Redesigning an antibody against an ArsR family regulator

The target was an ArsR family transcriptional regulator from a Candidatus Bathyarchaeota archaeon.

Target sequence: MGSKELRELLQHYYRRTIIRFCMEPRTFQEIVDHLAERAGIERGLAHVLAAEHLAILEERKAVKPTDGRWAATEEAIQALKK

Starting antibody Fv, numbered sequentially along each chain: VH: QVQLVQSGAEVKKPGSSVKVSCKASGGTLRYSRLSWVRQAPGQGLEWMGWIYMRFKATNYAQKFQGRVIITADESSNTAYMELNSLKSEDTAVYYCAKFRRFLDDLSPPDDSRDRDIWGQGTMVTVSS VL: DIVLTQTPLSLPVSLGDQASISCRSSQSLVNIIGEDQFHWYLQKPGQSPKLLIYKASNRESGVPDRFSGSGSGTDFTLKISRVEAEDLGVYFCSQADETGIQTFGAGTKLELK

Folding the sequences together gives this model.
Amino acid sequence: MGSKELRELLQHYYRRTIIRFCMEPRTFQEIVDHLAERAGIERGLAHVLAAEHLAILEERKAVKPTDGRWAATEEAIQALKK
Amino acid sequence: QVQLVQSGAEVKKPGSSVKVSCKASGGTLRYSRLSWVRQAPGQGLEWMGWIYMRFKATNYAQKFQGRVIITADESSNTAYMELNSLKSEDTAVYYCAKFRRFLDDLSPPDDSRDRDIWGQGTMVTVSS
Amino acid sequence: DIVLTQTPLSLPVSLGDQASISCRSSQSLVNIIGEDQFHWYLQKPGQSPKLLIYKASNRESGVPDRFSGSGSGTDFTLKISRVEAEDLGVYFCSQADETGIQTFGAGTKLELK
Repeated sequence: MGSKELRELLQHYYRRTIIRFCMEPRTFQEIVDHLAERAGIERGLAHVLAAEHLAILEERKAVKPTDGRWAATEEAIQALKK
Repeated sequence: QVQLVQSGAEVKKPGSSVKVSCKASGGTLRYSRLSWVRQAPGQGLEWMGWIYMRFKATNYAQKFQGRVIITADESSNTAYMELNSLKSEDTAVYYCAKFRRFLDDLSPPDDSRDRDIWGQGTMVTVSS
Repeated sequence: DIVLTQTPLSLPVSLGDQASISCRSSQSLVNIIGEDQFHWYLQKPGQSPKLLIYKASNRESGVPDRFSGSGSGTDFTLKISRVEAEDLGVYFCSQADETGIQTFGAGTKLELK
């Protein structure tokens, strides 16, 4: 994944919100709860959106899963800095 | 190329349950959303629900809430749809499908492998 | 809940005819980057449905250019410039919202007169 593609990926509010939260390792449920709180949406909708966007982020190597938690990769953190 | 292969046809009595499997071959569905859609004879398509294989996150159509359970076994690349309390109206062909990812706004670059893939369908007949 | 209404439900044709199928959505299907989250499927007899047109107007790989999709927002049209025997079957319009909840139109059966 090139740095330009990663910056474009992180333009989406939900993906950006997840990456910022995952600067510390987070469980899937913690990510769901965080998204619900930050976006002001119902937990059921947050569950769906977190699954969608976290799957994209993991597939594109913006997050790294370790021991049931997800952490932002160095590349993703750099992409947030503009 | 990924293919979805479903379990065979089933004949069931009212009140029983059915569990249909959908196995992916030729690639992984780890990061995909797998959907279940049914079609009663001579009728249209009816979405039942989906699962994200990676997180086992599910969403069900309101009509099936409480009767359908969609599960996945990531290690075997297989999803399952279980429909409980069967009625004659549940007689249908049941499909699993991976739809193209049509995410809104700033979506990831188009992936040439991101294609619509449908299983062959599983006929479930519910009769007294 | 989004409702998709297809017209007509049955479309008898002769081979070589032009065919036109309409689908109307109860809500706009345009996402925030201006793309319609609207698709057309063809189900031939005895087969699974197959994607024909995605995002209102883009042909899926292998779909002949006699198929074209148009429209935006709430009104969408599929046209076949010259119907061939392999085009017979049932056409479904479809949409998926941001949560992946999908709905389909009732279908349009393209059949010989």

All structures and binding effects here were predicted from modelled interfaces, not measured.

The first mutant paired heavy-chain Y31L with light-chain E98N, and it came out ahead in the prediction. Leucine gave up the tyrosine's hydrogen bond to target E58 but lay against target A55, E58 and E59. Light-chain E98 had only grazed target L49, and the asparagine just brushed L45 and V48. Removing a charge beside these hydrophobic residues may have helped, though neither substitution was tested alone. Despite also losing the salt bridge from heavy-chain R30 to target E58, this mutant became the template.

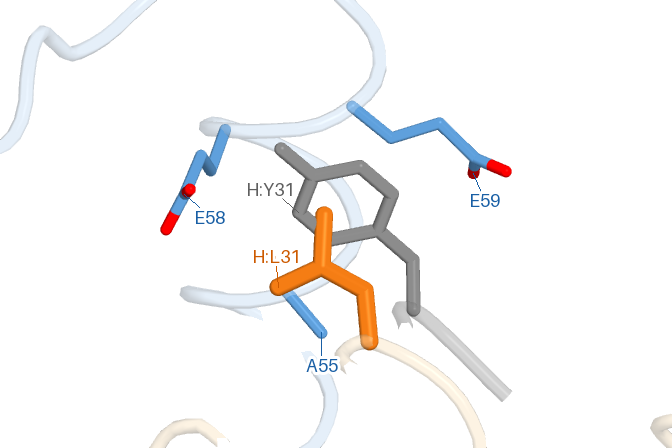
Heavy-chain Y31L beside target A55, E58 and E59, with the old side chain in gray, the new one in orange and target residues in blue. Throughout, dashed lines are the polar contacts of just the one model drawn; a bond that most other predictions lack is treated as absent in the text.

With heavy-chain L31N and P108W, computed binding went down sharply. In the template, L31 covered target A55, E58 and E59, while P108 rested against I56 and R60. The mutant could not be placed reliably on the target, so its contacts offered no explanation. Trading a compact, rigid proline for tryptophan could have disturbed the CDR-H3 loop, but the template was kept without learning which change mattered.

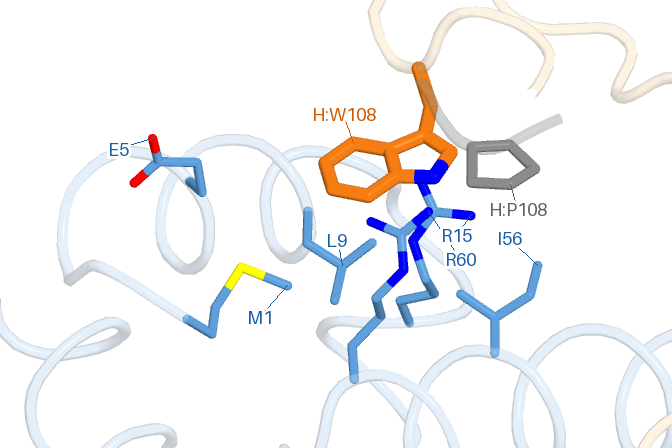
Heavy-chain P108W near target I56 and R60, with the mutant laid onto the template's pose.

Heavy-chain L31Y, R33H and Y52H together finished far behind in the prediction. R33 had formed a salt bridge with target E52, and Y52 had hydrogen-bonded to that glutamate while touching A51 and A55. No dependable complex emerged. Histidine is shorter than either residue and usually neutral, so it may have served target E52 poorly.

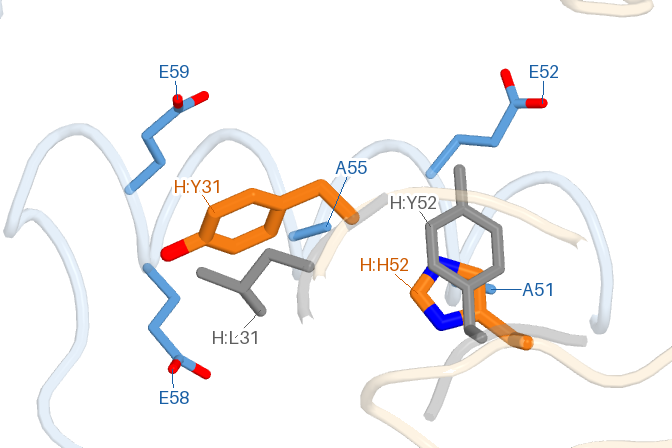
Heavy-chain L31Y and Y52H with target A51, E52, A55, E58 and E59.

Heavy-chain L31Y was then combined with A57S, and computed binding went up by a wide margin. Tyrosine kept the leucine's contacts and restored the hydrogen bond to target E58, and heavy-chain R30 regained its salt bridge there. In CDR-H2, A57 had touched target F28 and H47. Serine stayed against H47 and added a hydrogen bond to it, and heavy-chain W50 now met H47 too. Both new hydroxyls thus found partners, which plausibly explains the gain. This became the template, with position 31 back to its original residue.

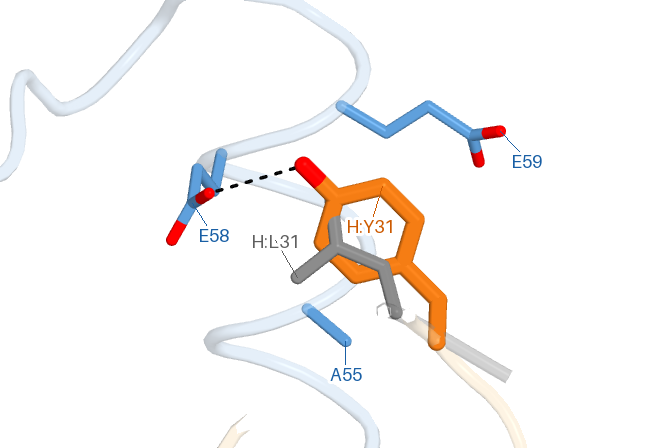
Heavy-chain L31Y against target A55, E58 and E59.

The heavy-chain pair R54S and S57N sent computed binding steeply down. R54 had lain along target E58 and formed a salt bridge with it, whereas the short serine made no lasting contact. N57 touched target F28 and H47 but lacked the hydrogen bond that S57 had made. Heavy-chain Y31 also lost its bond to E58, and heavy-chain R113 came near the similarly charged target R60. The loss of polar pairings probably outweighed some added CDR-H3 packing.

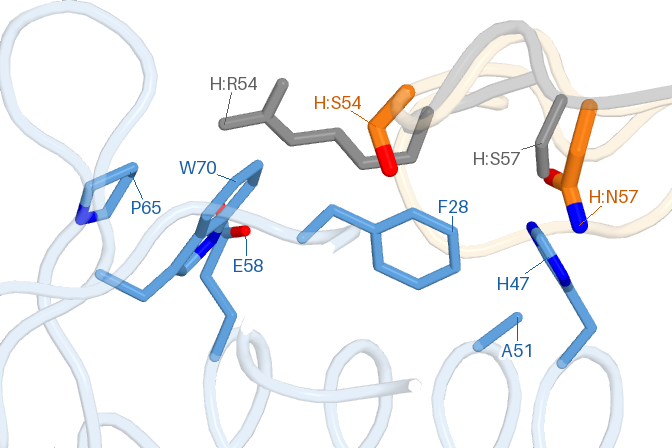
Heavy-chain S57N and R54S near target F28, H47, A51, E58 and W70.

A mutant carrying heavy-chain S107Y with light-chain I33Y and T99S came out ahead in the prediction. Neither S107 nor I33 had engaged the target consistently. Y107 only skimmed target E52 and I56, but light-chain Y33 hydrogen-bonded to target H12. S99 traded the threonine's contact with target G44 for faint ones with E42, G44 and L45. The bond to H12 was the most visible addition, although the gain belonged to the group, and all three substitutions entered the template.

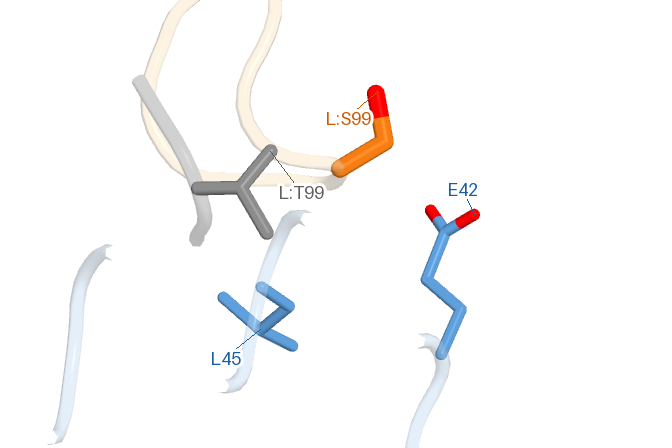
Light-chain T99S near target E42 and L45, with the earlier antibody laid onto the mutant's pose.

Heavy-chain Y31R, Y52I and F55L left the next mutant far behind in the prediction. These removed three aromatic rings: Y31 from target A55, E58 and E59; Y52 from V48, A51 and E52; and F55 from a hydrophobic patch of F28, A51, L54, A55 and W70. Arginine might seem suited to the nearby glutamates, but no trustworthy pose was found to show whether it reached them.

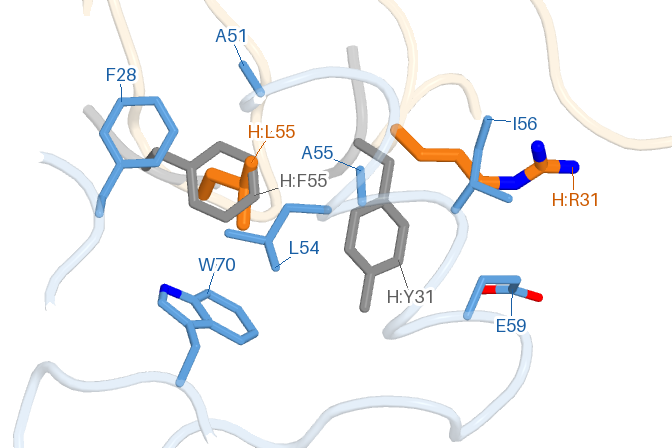
Heavy-chain F55L and Y31R among target F28, A51, L54, A55, E59 and W70.

Computed binding also went far down with heavy-chain Y52K and L106M. Y52 had supplied both a flat packing surface and a hydrogen bond to target E52, while L106 sat against target E52, H53 and I56. The mutant's placement was too uncertain to read. Lysine could in principle pair with E52, but two flexible side chains may have been poor replacements for more firmly shaped ones.

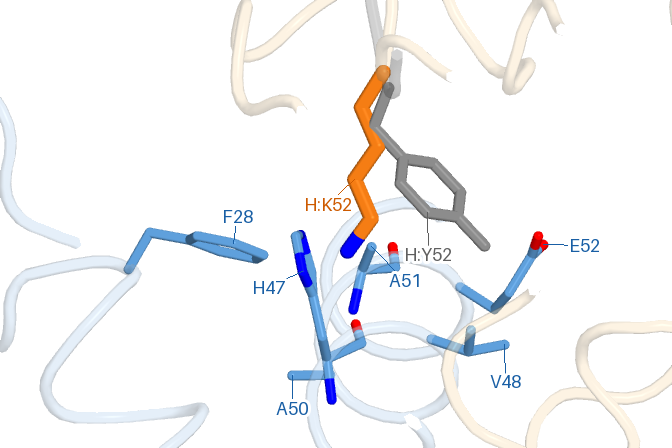
Heavy-chain Y52K near target V48, A51 and E52, with the mutant laid onto the template's pose.

Combining heavy-chain R33Q, Y52R and D105Y put the mutant well behind in the prediction. In this template R33 only grazed target V48, but Y52 bonded to target E52 and D105 to target H12. Again there was no reliable complex to inspect. A positive charge at heavy-chain 52 had now appeared in two losing mutants, both times with other changes.

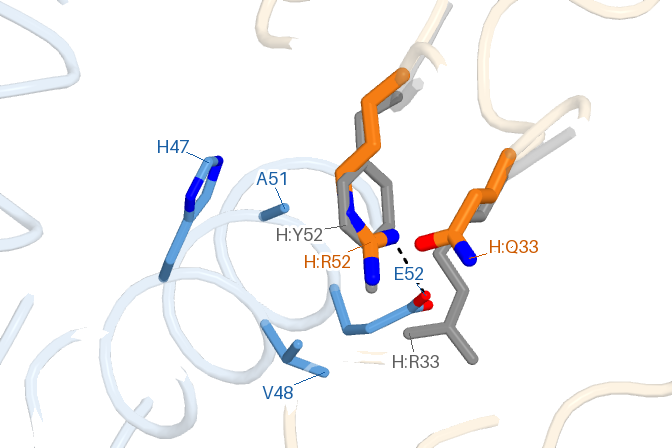
Heavy-chain Y52R and R33Q beside target H47, V48, A51 and E52.

For heavy-chain Y52F with D105Y, computed binding dropped a long way. Phenylalanine lay against target A51, E52 and A55 but had no hydroxyl to offer E52. Likewise, Y105 touched target H12 without the aspartate's hydrogen bond. Heavy-chain R33 recovered its salt bridge to E52, yet heavy-chain W50 and S57 lost their packing against target H47. The result suggested that filling these sites was not enough without the polar pairings.

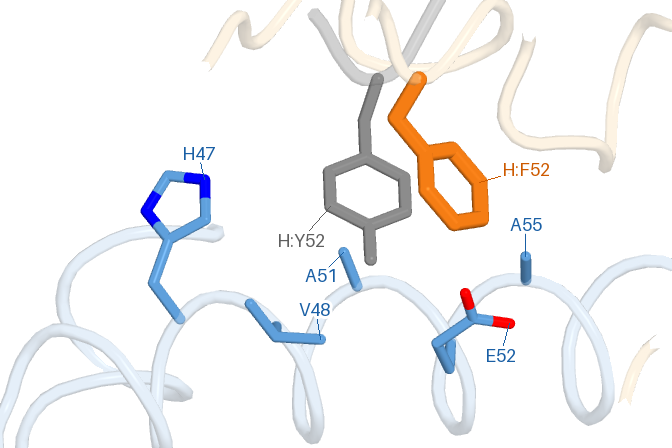
Heavy-chain Y52F beside target H47, V48, A51, E52 and A55.

Heavy-chain S57A and R113I came out far behind in the prediction. Serine had touched target F28 and hydrogen-bonded to H47, while alanine merely brushed H47 and A51. R113 had formed a salt bridge with target E59, and isoleucine found no regular partner. The bond from heavy-chain D105 to target H12 vanished too. This fitted a role for the serine hydroxyl, though the lost arginine could equally have been responsible.

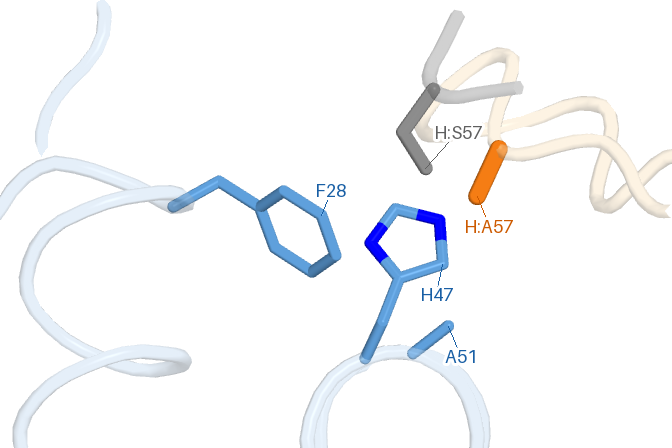
Heavy-chain S57A near target F28, H47 and A51.

Computed binding went down heavily when heavy-chain R30N was paired with F55L. R30 had made a salt bridge with target E58, whereas the neutral asparagine held no contact. Leucine still touched target F28, A51 and W70, but not L54 or A55 as phenylalanine had. It apparently covered too little of the patch, although the missing charge may also have contributed.

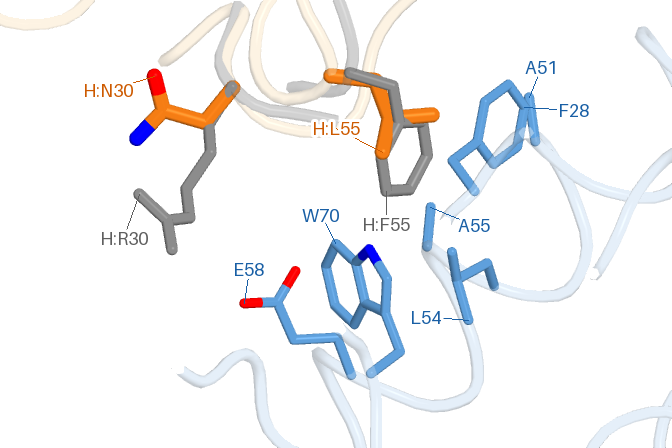
Heavy-chain F55L and R30N with target F28, A51, L54, A55, E58 and W70.

Heavy-chain F55L with R33V also trailed far behind in the prediction, and no credible pose was obtained. Since the template's R33 scarcely touched the target, the broad contacts of F55 made it the more obvious suspect. An indirect role for R33 in supporting the loops could not be excluded.

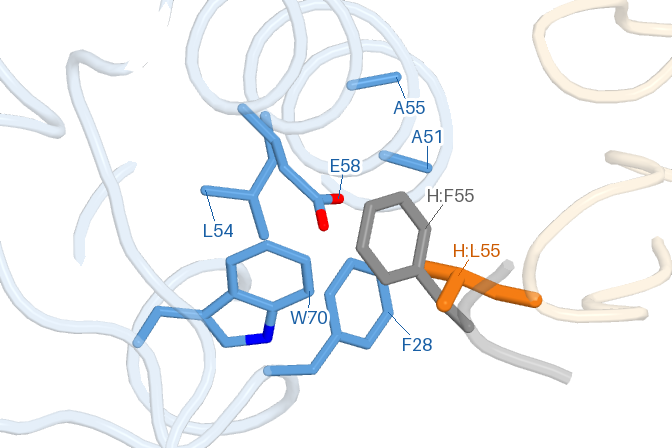
Heavy-chain F55L at the target patch of F28, A51, L54, A55 and W70.

With heavy-chain R33F and F55Q, computed binding fell markedly. F33 made fuller contact than the arginine had, meeting target V48, A51 and E52. Polar Q55, however, retained only F28 and W70 from the phenylalanine's patch. Heavy-chain W50 and Y52 lost touch with target V48, and the Y52 hydrogen bond moved from target E52 to the backbone of A51. The new ring may have displaced its neighbours while glutamine left the patch poorly covered.

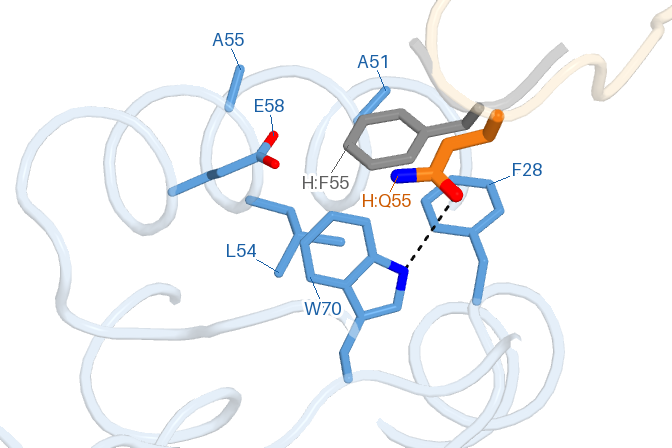
Heavy-chain F55Q near target F28, A51, L54, A55 and W70.

Heavy-chain Y31I with light-chain G100W came out behind in the prediction. Isoleucine did not keep the tyrosine's contacts with target A55, E58 and E59. Light-chain G100 had lightly touched target G44, L45 and V48, and tryptophan settled against G44 alone. Heavy-chain L106 also left target I56. Since leucine had held contact at position 31 earlier, the loss there may have reflected side-chain shape or a shift caused by the tryptophan.

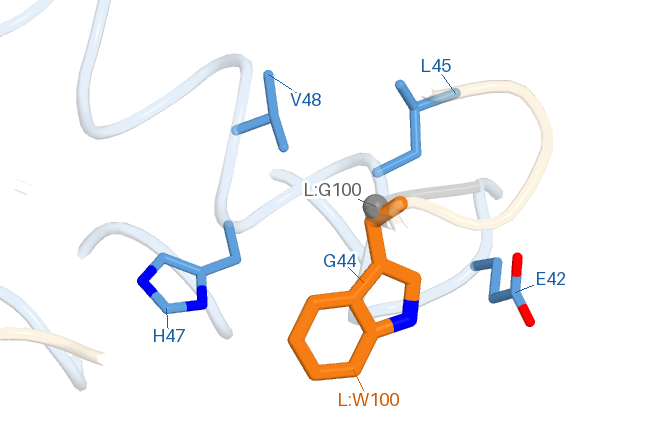
Light-chain G100W near target G44, L45 and V48.

The best design was therefore the sixth mutant, far ahead of the start in predicted binding and with a confidently modelled interface. It carried heavy-chain A57S and S107Y, plus light-chain I33Y, E98N and T99S.

Final sequence: VH: QVQLVQSGAEVKKPGSSVKVSCKASGGTLRYSRLSWVRQAPGQGLEWMGWIYMRFKSTNYAQKFQGRVIITADESSNTAYMELNSLKSEDTAVYYCAKFRRFLDDLYPPDDSRDRDIWGQGTMVTVSS VL: DIVLTQTPLSLPVSLGDQASISCRSSQSLVNIYGEDQFHWYLQKPGQSPKLLIYKASNRESGVPDRFSGSGSGTDFTLKISRVEAEDLGVYFCSQADNSGIQTFGAGTKLELK

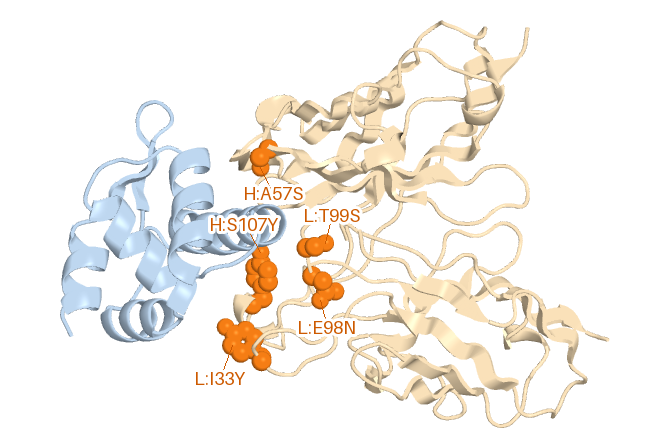
The whole final complex, with the target in pale blue, the antibody in pale orange and side chains that differ from the start as orange spheres.

The predictions favored an aromatic core on the target's helical face: heavy-chain F55 over the patch of F28, A51, L54, A55 and W70, W50 against H47 and V48, and Y31 across A55, E58 and E59. Heavy-chain L106 added hydrophobic contact at target I56. The target's glutamates were met by heavy-chain arginines, with R30 and R54 at E58, R101 at E52 and R113 at E59. Well-placed hydrogen bonds completed the interface, from heavy-chain Y52 to target E52, from the small heavy-chain S57 to H47, and from heavy-chain D105 and light-chain Y33 to H12.

Every substitution came with others, so individual roles remain inferences. Still, the predictions argued against replacing heavy-chain Y52, even with phenylalanine or a positive residue, against a non-aromatic side chain at heavy-chain 55, and against removing the arginines that face target E58 and E59. They favored keeping that core and adding hydroxyl groups within reach of the target's histidines.